Scientist: This design is a 64-residue minibinder against an antitoxin Xre/MbcA/ParS-like toxin-binding domain-containing protein from Alphaproteobacteria.

Target: MSKRQVENVLTQKEAQALCRAALRLLKNWELTDAEAQIVLGCNEIAFGNEQQSPSEDMLLRAHLLLGIHTQLRVLFVDKRRGYQWVRKPNQIFSGMSALEVMMQRGVEGILQVKEYLEAENAH

Starting design: MSEEEEEEEEELNNEILAIYTSSYIRRAKERGDKKAVFIAELLKKLATSSDKVPLFIKFLQKLQ

Predicted starting complex, target first:
Amino acid sequence: MSKRQVENVLTQKEAQALCRAALRLLKNWELTDAEAQIVLGCNEIAFGNEQQSPSEDMLLRAHLLLGIHTQLRVLFVDKRRGYQWVRKPNQIFSGMSALEVMMQRGVEGILQVKEYLEAENAH
Amino acid sequence: MSEEEEEEEEELNNEILAIYTSSYIRRAKERGDKKAVFIAELLKKLATSSDKVPLFIKFLQKLQ
């Protein structure tokens, strides 16, 4: 999966909307602004007021995070359990939470979490 | 679960669906794939009238 793949299929308006959707998702996961900035790889969180194009890296992160969201919604009937799962320490991640993995490892961490959830949903 | 949390989730899921369907439909039109356009528009209508929006988003992400 590449940054150019995601950038090439979205217009600038769609890319901005994707990143806004990812920010709303992170708010639903109850991330602080600082945590959200780290996960998205950005220095500021603008809810539409700073309309610059998202970086390729931020766009890829947003795309992967929204993929995690869909996996959690399939995996957990109760949406609140899915939101809480993100912060729960997990032995699959050596005692770290999924959030900690995503914050520490950037895109690779977000992908690791997404792939784990995909495997869980595949059985 | 509060009504506000349910509405926020629904709005989020609908927004995500709109982004991916807009991209897919535009690209299908550019390649002249009228069947893909018809199917995608139909699926969008069905997804927004049910609780299956996350499943359709997952499907569209795989088609990228």

How does it sit?

Colleague: Its first helix runs along the target from Lys79 and Arg73, past Arg24 and Leu18, to Val9. Its third helix meets target Arg73, Thr70 and His63. All structures here are predicted, and every binding outcome is inferred from them, never measured.

Scientist: Binder Glu9 touches target Arg73, Lys79 and Tyr83, and binder Glu15 pairs with target Arg24. Is glutamate 9 to arginine, with glutamate 15 to aspartate, bad news for binding?

Colleague: Yes, predicted binding suffers. Binder Asp15 keeps its salt bridge, but Arg9 rests against target Asn28 and Tyr83. Losing the charge pair with Arg73 probably hurts. The parent sequence, meaning the best so far, changes only when a variant beats it.

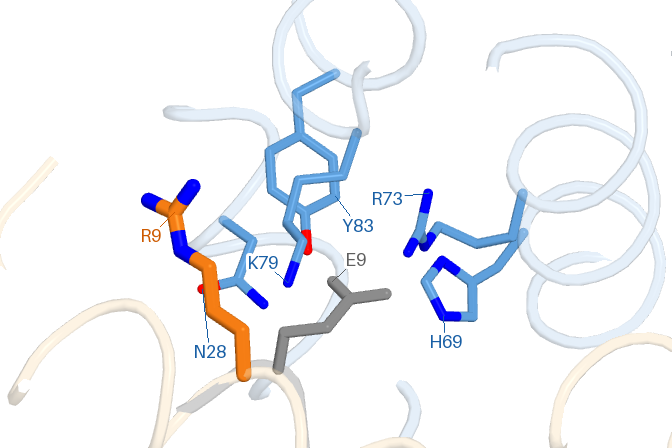
Glutamate 9 to arginine, old side chain gray and new orange, with target residues including Arg73 and Tyr83 in blue. These views use one predicted model apiece and draw its polar contacts as dashes; the discussion ignores those that don't recur across predictions.

Scientist: Binder Ile19 contacts target Ala17 and Leu18, while Lys58 grazes target Thr70 and Gln71. Do isoleucine 19 to valine and lysine 58 to leucine make it stick better?

Colleague: No, modelled binding stays roughly where it was. Valine keeps both partners and adds target Glu14, while leucine remains peripheral, so apparently little is gained.

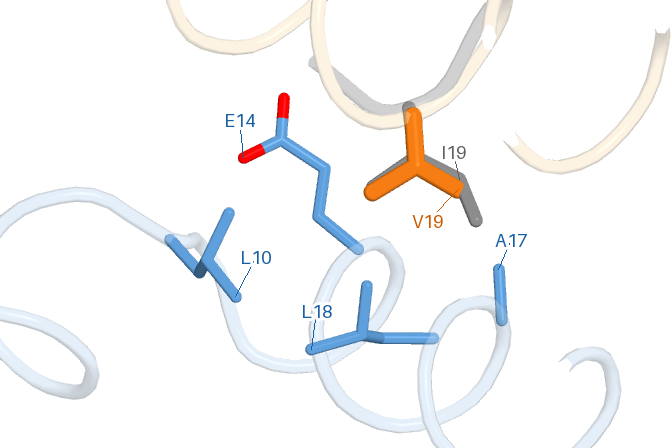
Isoleucine 19 to valine, near target Glu14, Ala17 and Leu18.

Scientist: Binder Glu6 brushes target Lys79, and Glu8 makes a backbone hydrogen bond to target Arg24. With only glutamate 6 to valine and glutamate 8 to aspartate, would binding remain the same?

Colleague: Yes, about the same is predicted. Valine finds no stable partner and aspartate loses the hydrogen bond, which suggests that bond matters little.

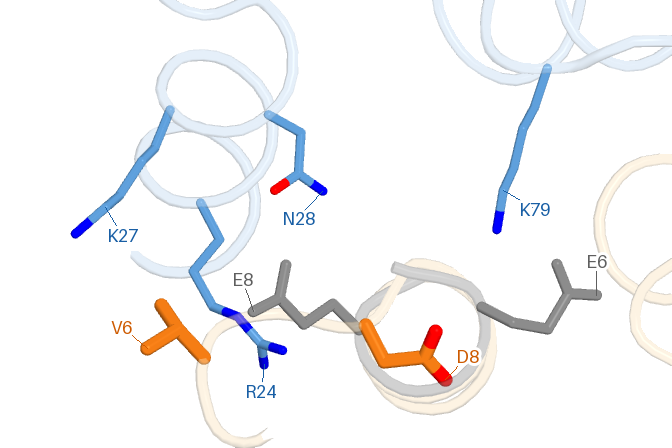
Glutamate 6 to valine and glutamate 8 to aspartate, near target Arg24 and Lys79.

Scientist: Binder Leu12 lies against target Ala21, Arg24 and Leu25, Ile19 against target Ala17 and Leu18, and Arg27 against target Val9. Do leucine 12 to phenylalanine, isoleucine 19 to threonine and arginine 27 to alanine bring stronger binding?

Colleague: No, computed binding weakens greatly. The binder shifts, Ala27 has no lasting contact, and the bonds to target Arg73 and His63 disappear. Polar threonine may suit its nonpolar patch poorly, but any of the three could contribute.

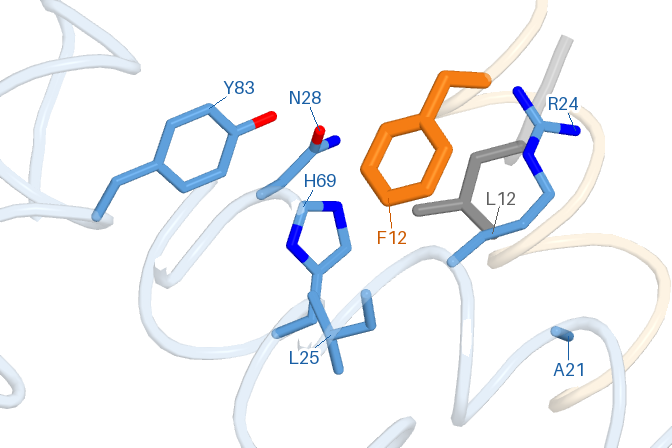
Leucine 12 to phenylalanine, near target Arg24, Leu25 and Asn28.

Scientist: Binder Glu15 pairs with target Arg24, while Tyr20 touches target Leu18 and hydrogen-bonds to His63. Are glutamate 15 to histidine and tyrosine 20 to asparagine bad news?

Colleague: Yes, predicted binding suffers badly, and the binder cannot be placed reliably. Removing both a charge pair and a large aromatic ring may be too much.

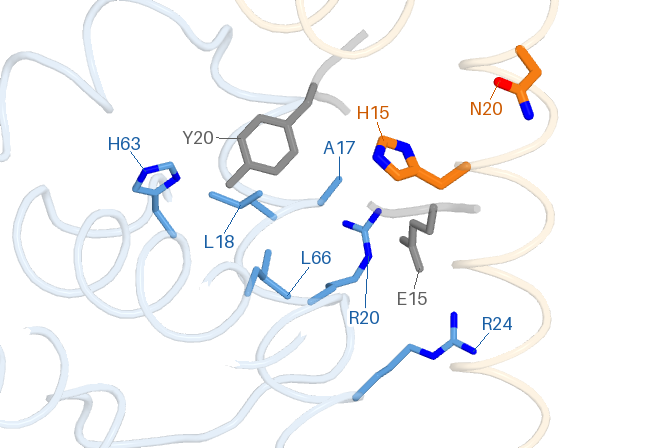
Glutamate 15 to histidine and tyrosine 20 to asparagine, overlaid on the parent's pose near target Leu18, Arg24 and His63.

Scientist: Binder Glu41 and Ser49 make no consistent target contact. Do glutamate 41 to glutamine and serine 49 to alanine improve the grip?

Colleague: No, expected binding hardly moves, probably because neither replacement engages the target either.

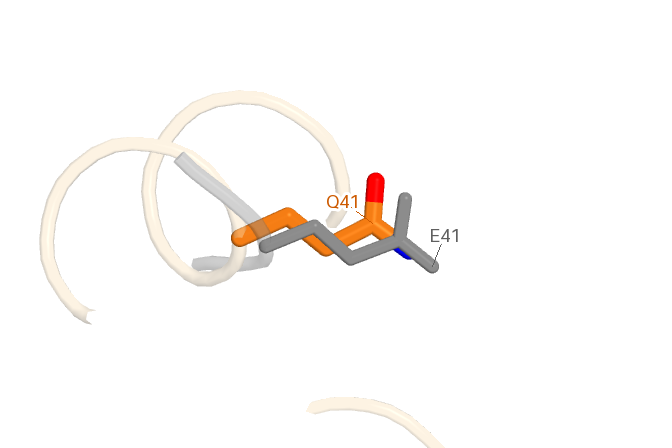
Glutamate 41 to glutamine, with no target residue nearby.

Scientist: Binder Leu12 touches target Ala21, Arg24 and Leu25, and Ser23 hydrogen-bonds to the backbone of target Val9. If leucine 12 to phenylalanine and serine 23 to isoleucine were the only differences, would binding stay the same?

Colleague: No, it is predicted to increase, and this becomes the parent sequence. Phenylalanine keeps leucine's partners and reaches target His69, while isoleucine trades the hydrogen bond for packing against target Leu10 and Glu14. Both plausibly bury more nonpolar surface, though their shares cannot be separated.

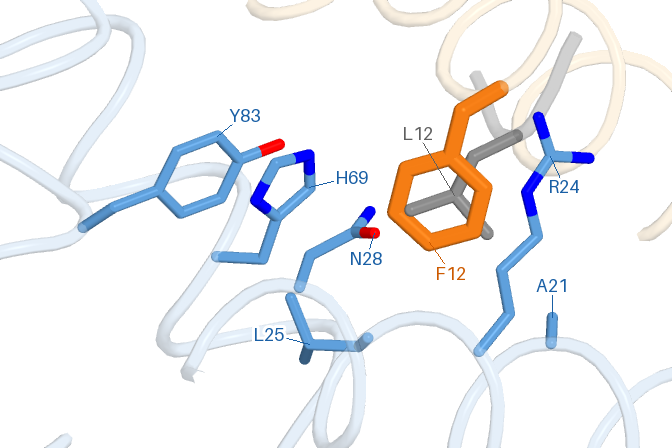
Leucine 12 to phenylalanine, near target Ala21, Leu25 and His69.

Scientist: Binder Ile23 now meets target Leu10 and Glu14, and Gln64 skims target His63. Do isoleucine 23 to valine and glutamine 64 to isoleucine strengthen binding?

Colleague: Yes, stronger binding is predicted, and both carry forward. Valine keeps the same partners, and isoleucine only brushes target Arg4, Val6 and Val9. These contacts don't readily explain the gain.

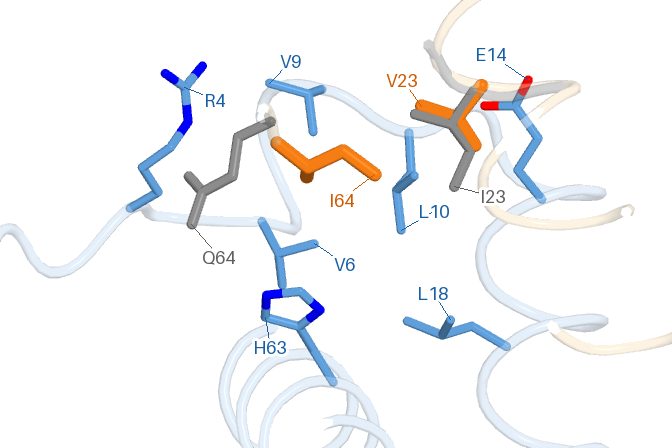
Isoleucine 23 to valine and glutamine 64 to isoleucine, near target Val9, Leu10, Glu14 and His63.

Scientist: Binder Ile64 has those light contacts, and Ile19 still covers target Ala17 and Leu18. Are isoleucine 19 to valine and isoleucine 64 to arginine bad news?

Colleague: Yes, modelled binding suffers. Valine retains both partners, but arginine settles on nothing, and binder Arg27 leaves target Val9. Since valine was tolerated earlier, I suspect the charged end residue.

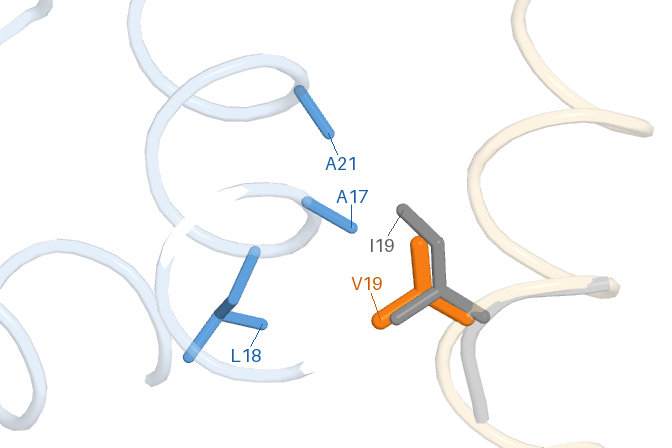
Isoleucine 19 to valine, near target Ala17, Leu18 and Ala21.

Scientist: Starting from those same contacts, do isoleucine 19 to phenylalanine and isoleucine 64 to aspartate make the binder stick better?

Colleague: No, they make predicted binding worse. Phenylalanine adds target Glu14, aspartate grazes target Gln5, and binder Tyr20 loses target Leu18. The ring may crowd its neighbour, or a charged residue 64 may again be unwelcome.

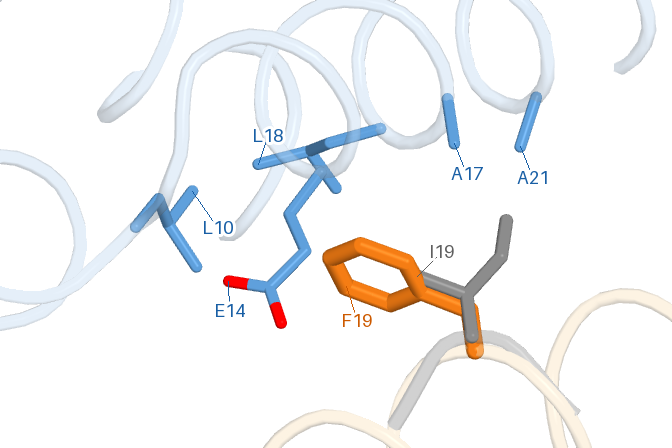
Isoleucine 19 to phenylalanine, near target Glu14, Ala17 and Leu18.

Scientist: Binder Glu9 bonds to target Arg73 and Tyr83, and Val23 meets target Leu10 and Glu14. Would binding be unchanged with just glutamate 9 to proline and valine 23 to leucine?

Colleague: No, it is expected to fall sharply. Proline merely skims target Lys79, and leucine keeps only target Leu10. Proline cannot make glutamate's bonds and probably disturbs the helix too.

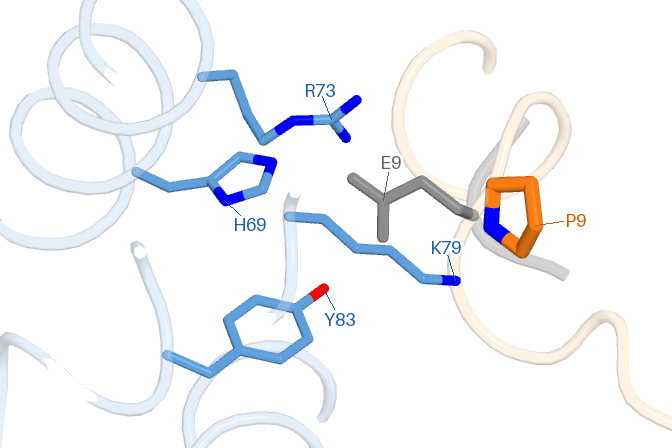
Glutamate 9 to proline, near target Arg73, Lys79 and Tyr83.

Scientist: Binder Lys34 has no regular partner, Lys58 now rests on target Thr70 and Gln71, and Leu63 grazes target Arg4. Do lysine 34 to leucine, lysine 58 to leucine and leucine 63 to alanine bring stronger binding?

Colleague: Yes, computed binding is stronger, and all three join the parent sequence. Binder Leu58 keeps lysine's partners, while the other two make no stable contact. Leucine may pack there more favorably, but an earlier variant containing it was neutral, so the cause is uncertain.

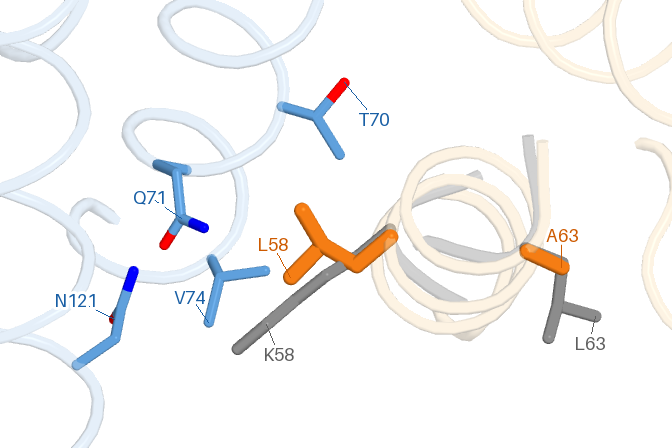
Lysine 58 to leucine and leucine 63 to alanine, with target Thr70, Gln71 and Val74.

Scientist: Binder Phe12 sits among target Ala21, Arg24, Leu25 and His69. Binder Tyr20 and Gln61 both touch target His63. Are phenylalanine 12 to glutamate, tyrosine 20 to threonine and glutamine 61 to asparagine bad news?

Colleague: Yes, predicted binding suffers severely, with no dependable arrangement of the complex. Losing two aromatic rings likely strips away central packing.

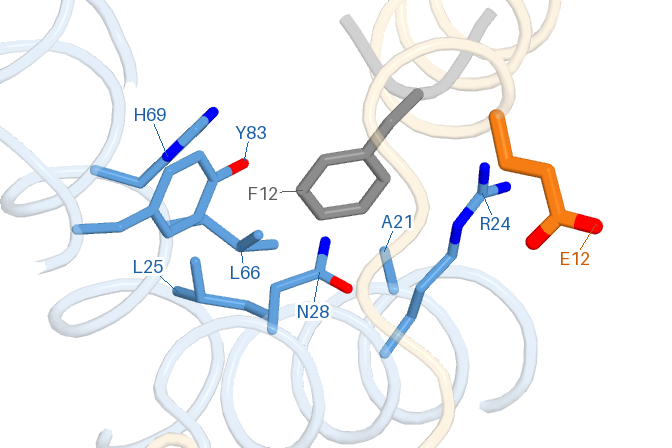
Phenylalanine 12 to glutamate, overlaid on the parent's pose near target Arg24, Leu25 and His69.

Scientist: With binder Phe12 in that pocket and Leu58 on target Thr70 and Gln71, do phenylalanine 12 to aspartate and leucine 58 to asparagine help it stick?

Colleague: No, modelled binding is far worse. Aspartate bonds to target Arg24 and Asn28, and asparagine to target Gln71, but binder Glu11 loses its salt bridge. The new polar bonds apparently cannot repay the lost nonpolar packing.

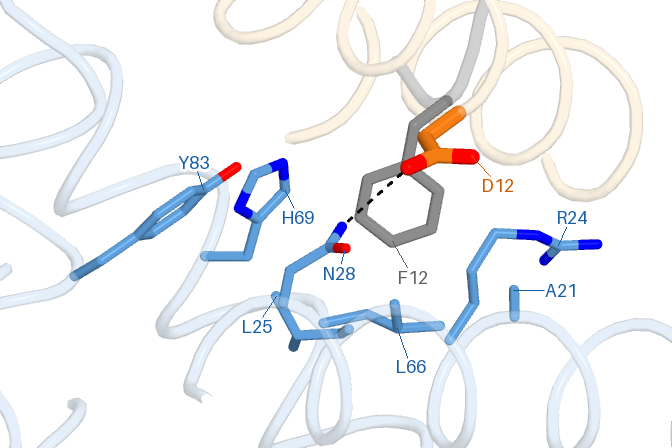
Phenylalanine 12 to aspartate, near target Arg24, Leu25 and Asn28.

Scientist: Binder Asp51 lacks a steady partner, Pro54 touches target Arg73, and Ile57 touches target Thr70. With aspartate 51 to asparagine, proline 54 to valine and isoleucine 57 to leucine, would binding remain the same?

Colleague: Yes, roughly, by prediction. Asparagine stays unengaged, valine keeps target Arg73, and leucine eases away from Thr70. This edge seems tolerant.

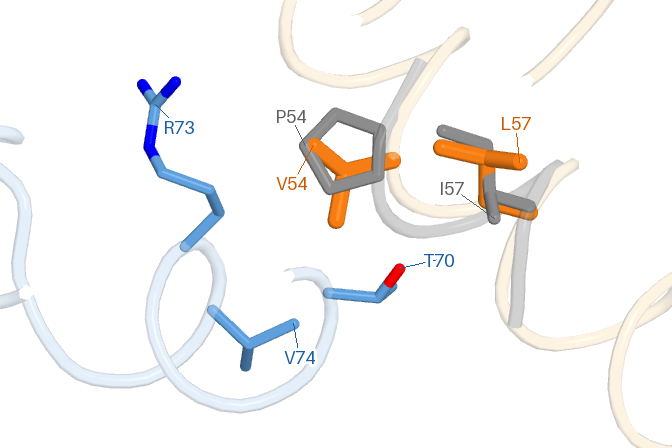
Proline 54 to valine and isoleucine 57 to leucine, near target Thr70, Arg73 and Val74.

Scientist: Binder Glu9 engages target Arg73, Lys79 and Tyr83, while binder Asp51 is free. Do glutamate 9 to aspartate and aspartate 51 to asparagine give stronger binding?

Colleague: No, predicted binding about matches the parent sequence. Asparagine remains free, and the shorter acid loses target Tyr83 but keeps Lys79 and the Arg73 salt bridge. Alongside the arginine and proline variants, that suggests negative charge matters most here.

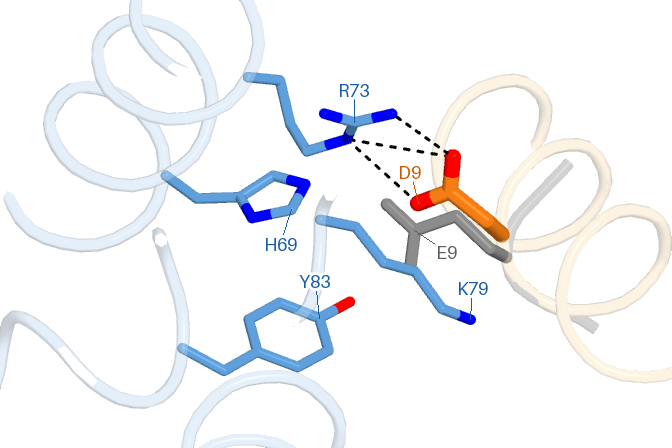
Glutamate 9 to aspartate, near target Arg73, Lys79 and Tyr83.

Scientist: Binder Met1 leans on target Lys79 and Arg80, and Pro54 on target Arg73. Are methionine 1 to leucine and proline 54 to valine bad news?

Colleague: No, the prediction is neutral. Both substitutions preserve those contacts, presumably because one nonpolar side chain stands in for another.

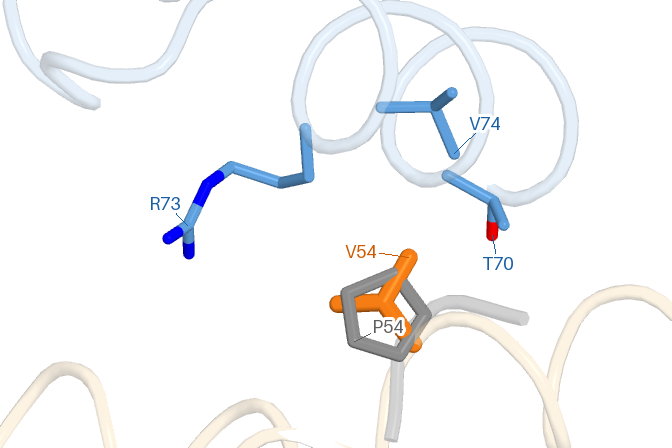
Proline 54 to valine, near target Thr70, Arg73 and Val74.

Scientist: Binder Phe12 occupies its pocket by target Leu25, and Ile16 touches target Leu66. Do phenylalanine 12 to tyrosine and isoleucine 16 to arginine make it hold better?

Colleague: No, expected binding is much worse, and no trustworthy placement emerges. Burying arginine's charge against a leucine is a likely cause, though tyrosine's hydroxyl could also interfere.

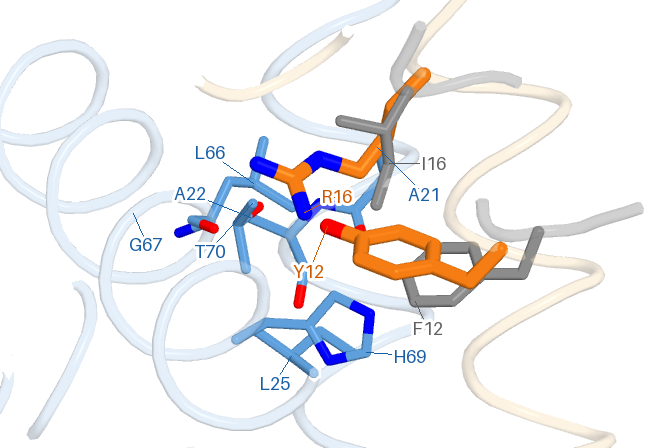
Phenylalanine 12 to tyrosine and isoleucine 16 to arginine, overlaid on the parent's pose near target Leu25, Leu66 and His69.

Scientist: Binder Ile19 contacts target Ala17 and Leu18, and Pro54 contacts target Arg73. Would binding stay the same with only isoleucine 19 to valine and proline 54 to asparagine?

Colleague: Yes, computed binding is about level. Both keep their partners, and binder Ser50 gains a hydrogen bond to target Arg73 while Leu55 loses target Val74. Those changes may offset each other.

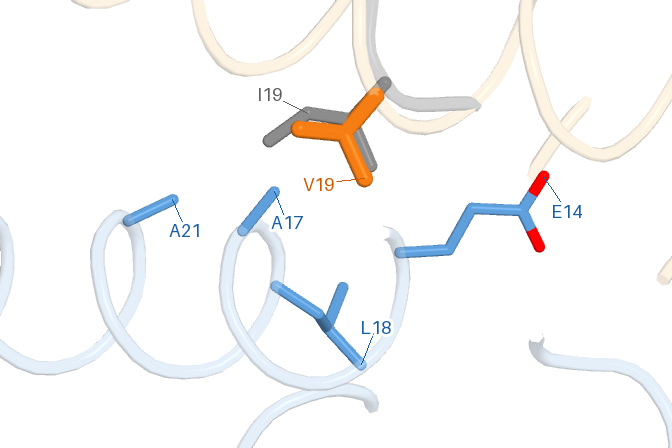
Isoleucine 19 to valine, near target Glu14, Ala17 and Leu18.

Scientist: Which design comes out best?

Colleague: The one carrying Phe12, Val23, Leu34, Leu58, Ala63 and Ile64: MSEEEEEEEEEFNNEILAIYTSVYIRRAKERGDLKAVFIAELLKKLATSSDKVPLFILFLQKAI

It is predicted to bind far better than the start, with a confidently modelled interface in which binder Ile64 rests on target His63.

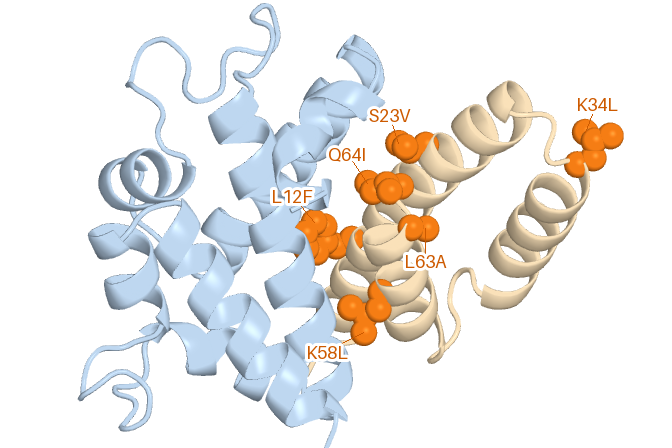
The final complex, target pale blue and binder pale orange, with side chains that differ from the start as orange spheres.

Scientist: So what does this target want from a binder?

Colleague: The predictions favor a first helix with a nonpolar face: phenylalanine at 12 by target Leu25 and His69, isoleucine at 16 on target Leu66, isoleucine or valine at 19, tyrosine at 20 against target Leu18 and His63, and valine at 23 by target Leu10. Acids flank that face, at 9 for target Arg73 and at 11 and 15 for target Arg24. The best design is also nonpolar at 58 and 64, while position 54 is permissive.

Because substitutions came in groups, individual roles remain inferences. Still, the predictions argue against charges at binder positions 12, 16 and 64, small polar residues at 20, and arginine or proline at 9.